The target is a PEP-CTERM sorting domain-containing protein from Methylomonas.

Target sequence: MKKIHALLAVLTLLSTTAQADLTWIDATQHDANQVDYFSFQVDAAGEVNIYTASNAPFNPLLTLWTTTAANPTAADWTKLAFNDDRATANFFETTNSKDSQLVLNLGIGNYLATITGFGNNTLGNTLSSGFSGGGSFSSTFLYSLNIDSSVVSALESANPPAAVPLPATAWMLISGLMGVLGISKRKSR

Starting minibinder: DELAEEIIAVLKDVVNIFRQNVPTPEEKEYFSEILDEVAEEYPDHFTLQRLVRILRKLLEQEQ

The two are predicted to dock like this:
């Protein structure tokens, strides 16, 4: 434990360079029908390396979605690429040959990645077509979704896109009531 | 749990630094000892064990 307590002192010596960053989010699959959503932003055209890191027997299926809409609904997200095979970027992590990877050039914009178990397939070219369910699942699966790129920011877990746009009046009412009634207090945690 | 989260945040930064900079012999010794302690204290922690594996490989980089 002695060296662990000194670890924080190292941060100030090391945290200064702006280069390609490996960033990731840890996640868990809890059932065969689960779809996990991750959003990220591409700030300049460039290469993006997206992959899973997990343990056997999880067999993740990675799908990438793109949009040109400012406030996209599920129908506005179009499938760009998918993979369910061995991640070659796992040279640091060799624990699961079934991990998925996509390496491609992306333009400036906002993107979604989805993770499902193998067999839980997209049913069409947009997110509005949904997923089949019934992916490979034997128990809770821990994994991380990773992005290795110099042009990506804001990797976050995301909610599924709305099926239909919310009316502007509903947004103004919800925002006003939640702000006045203390929704912002809950978010300040 | 909060200590684990602090360790994770710092080690993520260290991963990115050693992806871009070869560690010095002194840094290799320092971080090897830390990674041994983390591995012992958190033997079943998915994220910390992953960080230990990544950093051990990065510490093996050629000078």
């Amino acid at each position: 434990m002695k060296k662990i307590h000194a670890l924080l002192a190292v941060l100030t010596l090391l945290s200064t360079t702006a280069q390609a960053d490996l960033t990731w989010i840890d996640a868990t699959q809890h059932d065969a029908n689960q779809v996990d959503y991750f959003s990220f932003q591409v700030d300049a055209a460039g290469e993006v390396n997206i992959y899973t890191a997990s343990n056997a027997p999880f067999n993740p299926l990675l799908t990438l979605w793109t949009t040109t809409a400012a406030n996209p609904t599920a129908a506005d997200w179009t499938k760009l690429a998918f993979n369910d095979d061995r991640a070659t970027a796992n040279f640091f992590e060799t624990t699961n040959s079934k991990d998925s990877q996509l390496v491609l050039n992306l333009g400036i914009g906002n993107y979604l990645a989805t993770i499902t178990g193998f067999g839980n397939n997209t049913l069409g070219n947009t997110l509005s077509s949904g997923f089949s369910g019934g992916g490979s699942f034997s128990s809770t699966f821990l994994y991380s979704l990773n992005i290795d790129s110099s042009v990506v920011s804001a990797l976050e877990s995301a909610n599924p896109p709305a099926a239909v746009p919310l009316p502007a009046t509903a947004w103004m009412l919800i925002s006003g009531l939640m702000g006045v009634l203390g929704i912002s207090k809950r978010k300040s945690r | 749990d909060e200590l684990a989260e602090e360790i994770i945040a710092v080690l993520k930064d260290v991963v990115n630094i050693f992806r871009q900079n070869v560690p010095t012999p002194e840094e290799k010794e320092y971080f090897s000892e830390i990674l041994d302690e983390v591995a012992e204290e958190y033997p079943d922690h998915f994220t910390l064990q992953r960080l230990v594996r990544i950093l051990r490989k990065l510490l093996e980089q050629e000078q």

All structures and effects described here come from computation, and none has been measured in an experiment.

Q: What does E27->Q, in the binder's second helix, do to the starting design?

A: Predicted affinity is essentially unchanged, so the starting design remains the baseline. E27 only grazes target L14, and glutamine makes no lasting contact. The negative charge here seems to matter little.

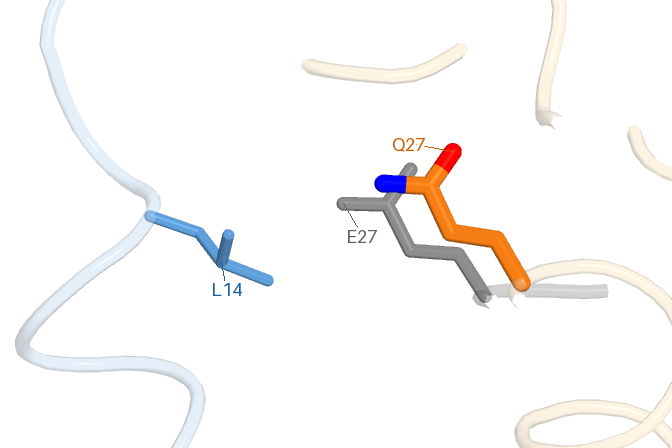
E27->Q near target L14, with the old side chain in gray, the new one in orange and target residues in blue. Throughout, dashed lines are the polar contacts of just the one model drawn; the text counts only contacts that most of the models share.

Q: How does I54->M, in the binder's third helix, fare?

A: Computed binding goes up, and this design becomes the baseline. Isoleucine lies against target F92 and E93, whereas methionine keeps only F92. Elsewhere, binder L3 meets target I4. An unbranched, flexible side chain may fit the aromatic ring more comfortably.

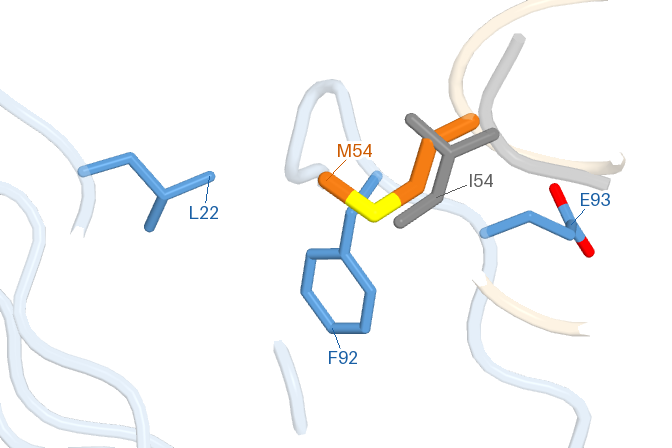
I54->M with target L22, F92 and E93.

Q: What follows from F46->Y, also in the third helix?

A: The design is predicted to bind worse, and F46 stays. Both rings contact target L142 and Y143, but tyrosine trades target S54 for D26 and hydrogen-bonds to target S144. Binder R50 also loses target A53. Accommodating the hydroxyl may disturb the local fit by more than the new bond repays.

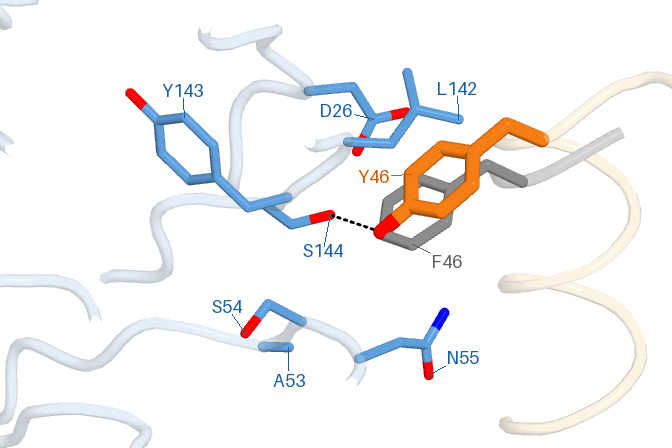
F46->Y with target D26, S54, L142, Y143 and S144.

Q: What is the effect of E41->W, in the second helix?

A: Predicted affinity decreases, so the swap is dropped. Either side chain touches target M1, and the large ring finds no further partner. Binder L58 gains target F92, while binder L3 and T47 lose their packing with target I4 and D26. The local contacts give no clear reason for the decline.

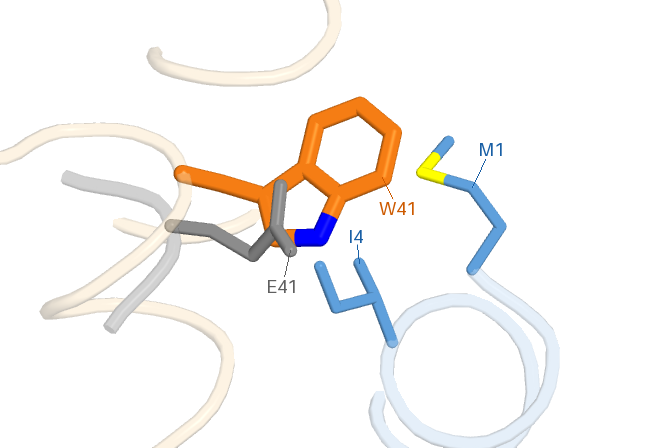
E41->W with target M1 and I4.

Q: How about F18->Q, in the first helix?

A: This step is a predicted loss, and the baseline stands. F18 merely brushes target L14, and glutamine has no stable partner. Nearby, binder L11 loses target L7, and binder R19 shifts from target L22 to F92. The phenylalanine may help position its helix, a job a polar side chain would do less well.

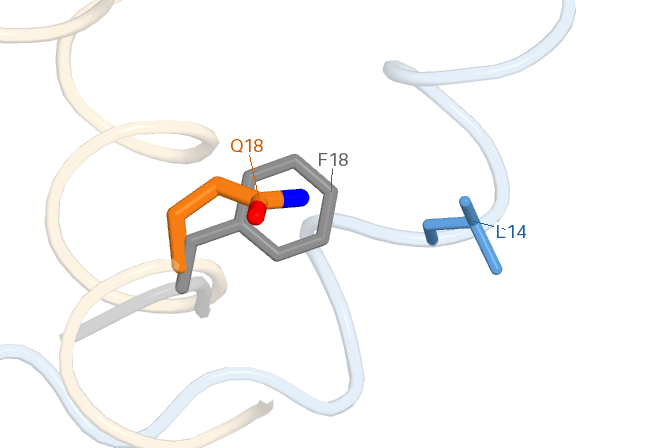
F18->Q near target L14.

Q: What happens with R50->M, in the third helix?

A: Computed binding goes down sharply, and R50 is retained. Arginine rests against target A53 and hydrogen-bonds to target N146. With methionine, the binder cannot be placed reliably on the target, so there are no new contacts to compare. Methionine is long but lacks the charged, hydrogen-bonding tip, which is probably what this site needs.

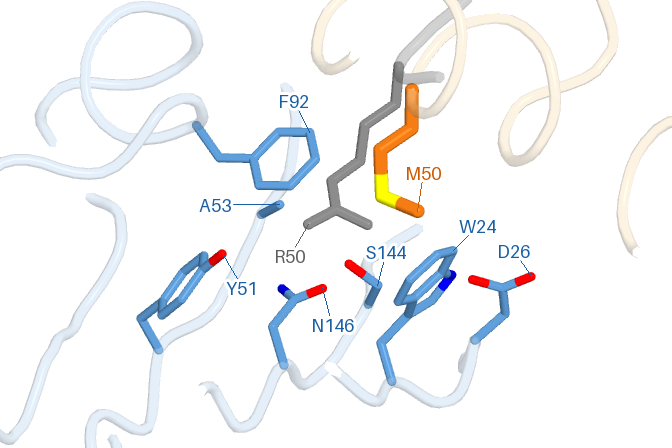
R50->M with target W24, D26, A53, S144 and N146.

Q: What does V38->T do in the second helix?

A: Predicted affinity stays about level, and valine is kept. V38 sits against target I4, which the similarly shaped but more polar threonine hardly reaches. New contacts from binder Y30 to target K3 and from binder E37 to the backbone of target I4 may compensate.

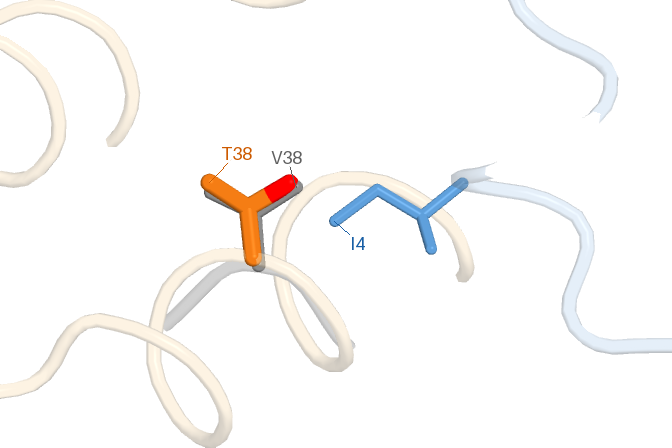
V38->T beside target I4.

Q: How does the design respond to E6->F, in the first helix?

A: Computed binding scarcely moves, leaving the baseline as it is. Glutamate contacts L8 on the target's helix, and phenylalanine reaches both L7 and L8. However, binder L11 loses target L7, so the ring may largely replace existing hydrophobic contact.

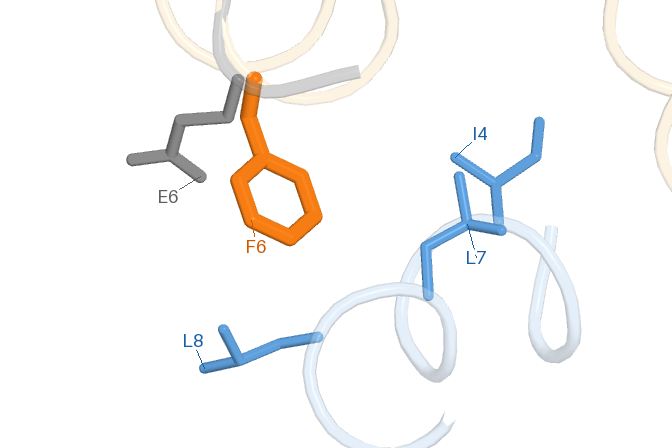
E6->F with target I4, L7 and L8.

Q: What comes of K12->R, further along the first helix?

A: The design is predicted to bind about as well, and K12 stays. Both residues lie against target W24. A long, positively charged side chain can suit an aromatic ring, and either seems to serve.

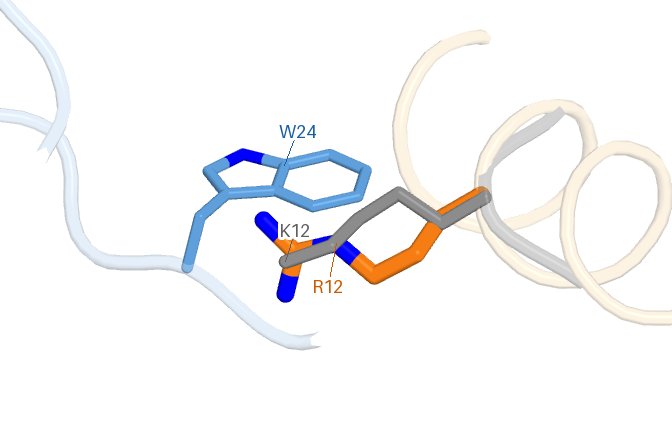
K12->R beside target W24.

Q: What is the result of T47->S, in the third helix?

A: Predicted affinity increases greatly, and the swap joins M54 in a new baseline. Serine keeps threonine's hydrogen bond to target D26 but no longer presses against that residue. Binder K12 now bonds to the backbone of target W24, and binder V15 reaches target W24 and F92, though a few other contacts fade, including binder I17 with target L14. Removing a methyl group may let the binder settle closer to these aromatic residues while preserving the polar link.

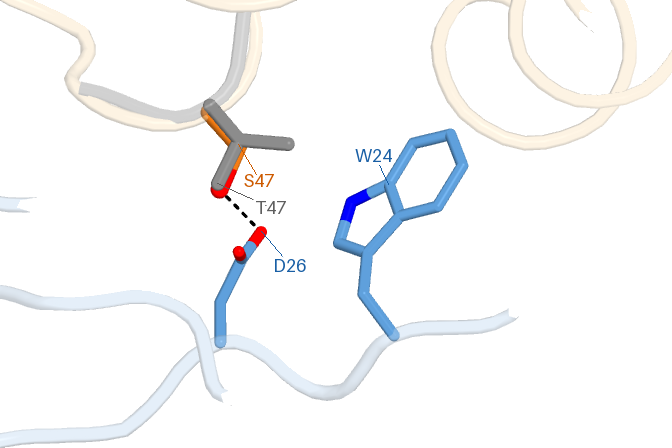
T47->S with target W24 and D26.

Q: How does K57->R, late in the third helix, compare with this baseline?

A: It is expected to reduce affinity and is not carried forward. Lysine lies along target F91 and hydrogen-bonds to its backbone, whereas arginine only skims target F91, F92 and T94. Binder V15 also loses target W24 and F92. The charge is the same, so the broader tip probably fits this loop less well.

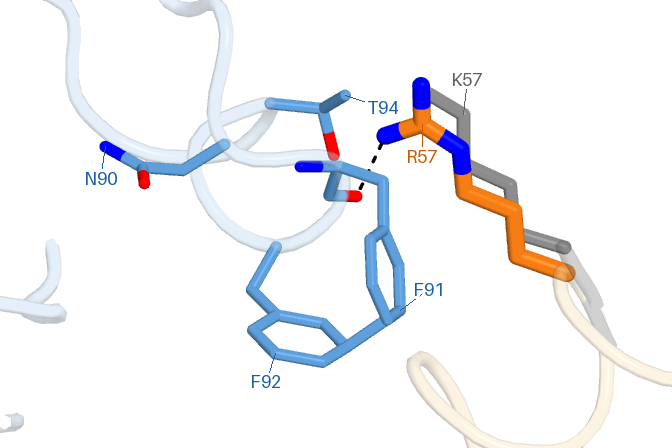
K57->R with target F91, F92 and T94.

Q: What about L3->I, near the binder's N-terminus?

A: There is no real change in computed binding, so L3 remains. Leucine makes only glancing contact with target M1, H5 and L8, and isoleucine only with M1. Side-chain shape appears to count for little at this fringe.

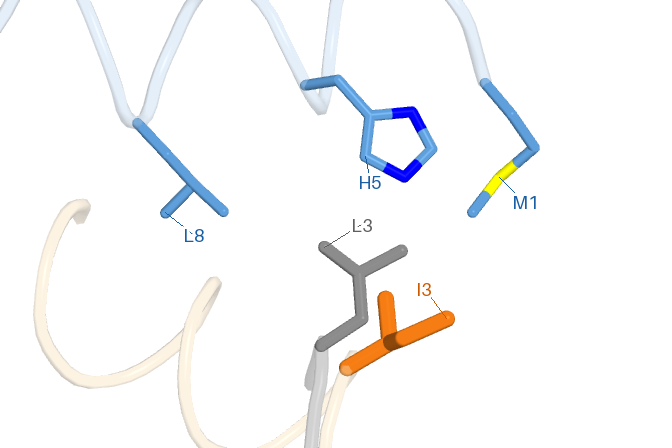
L3->I near target M1, H5 and L8.

Q: What does L58->I do in the third helix?

A: It brings a large predicted loss, and the baseline holds. Leucine nestles against target F91 and F92, while isoleucine just grazes F92. Binder V15 and R19 also lose target W24 and L22, respectively. Isoleucine is similarly hydrophobic but branches closer to the backbone, which likely spoils the fit against the two rings.

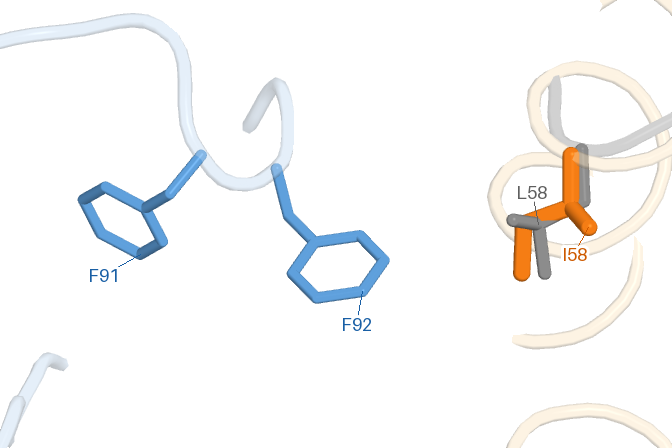
L58->I with target F91 and F92.

Q: What is the outcome of N16->E, in the first helix?

A: The design is predicted to bind far worse, so N16 is kept. Both residues contact target A20, but only asparagine hydrogen-bonds to the backbone of target L22. Binder K12 also loses its backbone bond to target W24, and binder V15 loses target W24 and F92. Glutamate is longer and has no side-chain hydrogen-bond donor, which may loosen this whole stretch.

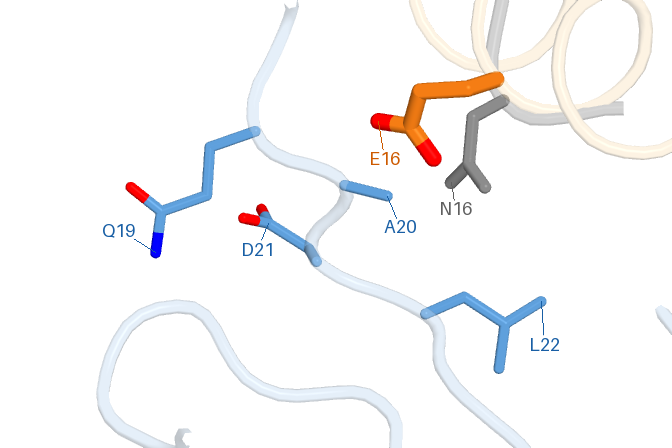
N16->E with target Q19, A20, D21 and L22.

Q: And what does I17->L, in the same helix, do?

A: Predicted affinity holds roughly steady, and I17 stays. Isoleucine lightly touches target S15 and A18, and leucine is just as loosely associated with target L14. Neither appears to contribute much at the interface.

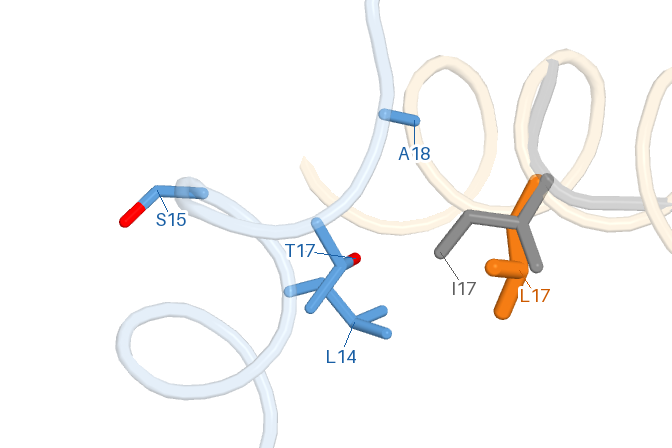
I17->L near target L14, S15 and A18.

The best design overall carries I54->M and T47->S. It is predicted to bind far better than the starting design, and its interface is modelled with confidence.

Final sequence: DELAEEIIAVLKDVVNIFRQNVPTPEEKEYFSEILDEVAEEYPDHFSLQRLVRMLRKLLEQEQ

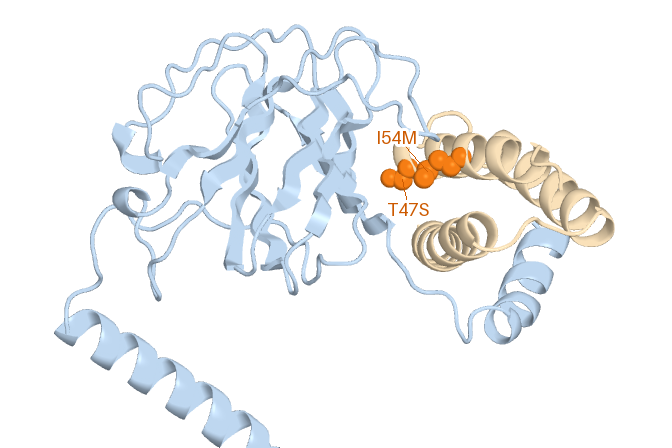
The final complex, with the target in pale blue, the binder in pale orange and the side chains changed by I54->M and T47->S as orange spheres.

The predictions favor a close hydrophobic fit around target W24, F91 and F92. Binder V15, L51, M54 and L58 supply it, with methionine preferred to isoleucine at 54 and leucine strongly preferred at 58. Binder F46 adds a plain aromatic ring against target L142 and Y143.

Around these, the models favor precise polar contacts: a small hydroxyl side chain at binder 47 for target D26, arginine at 50 for target N146, asparagine at 16 for the backbone of target L22, and lysine at 57 for the backbone of target F91. Binder 12 accepts lysine or arginine beside target W24, and binder R19 forms a salt bridge with target D148, though it was never varied.

The target's N-terminal helix is met by hydrophobic residues such as binder I7, V10, F31 and I34. Swaps near that helix and the following loop, at binder 3, 6, 17, 27 and 38, make little predicted difference. The predictions argue most strongly against methionine at binder 50, glutamate at 16 and isoleucine at 58, and also against glutamine at 18, tryptophan at 41, tyrosine at 46 and arginine at 57.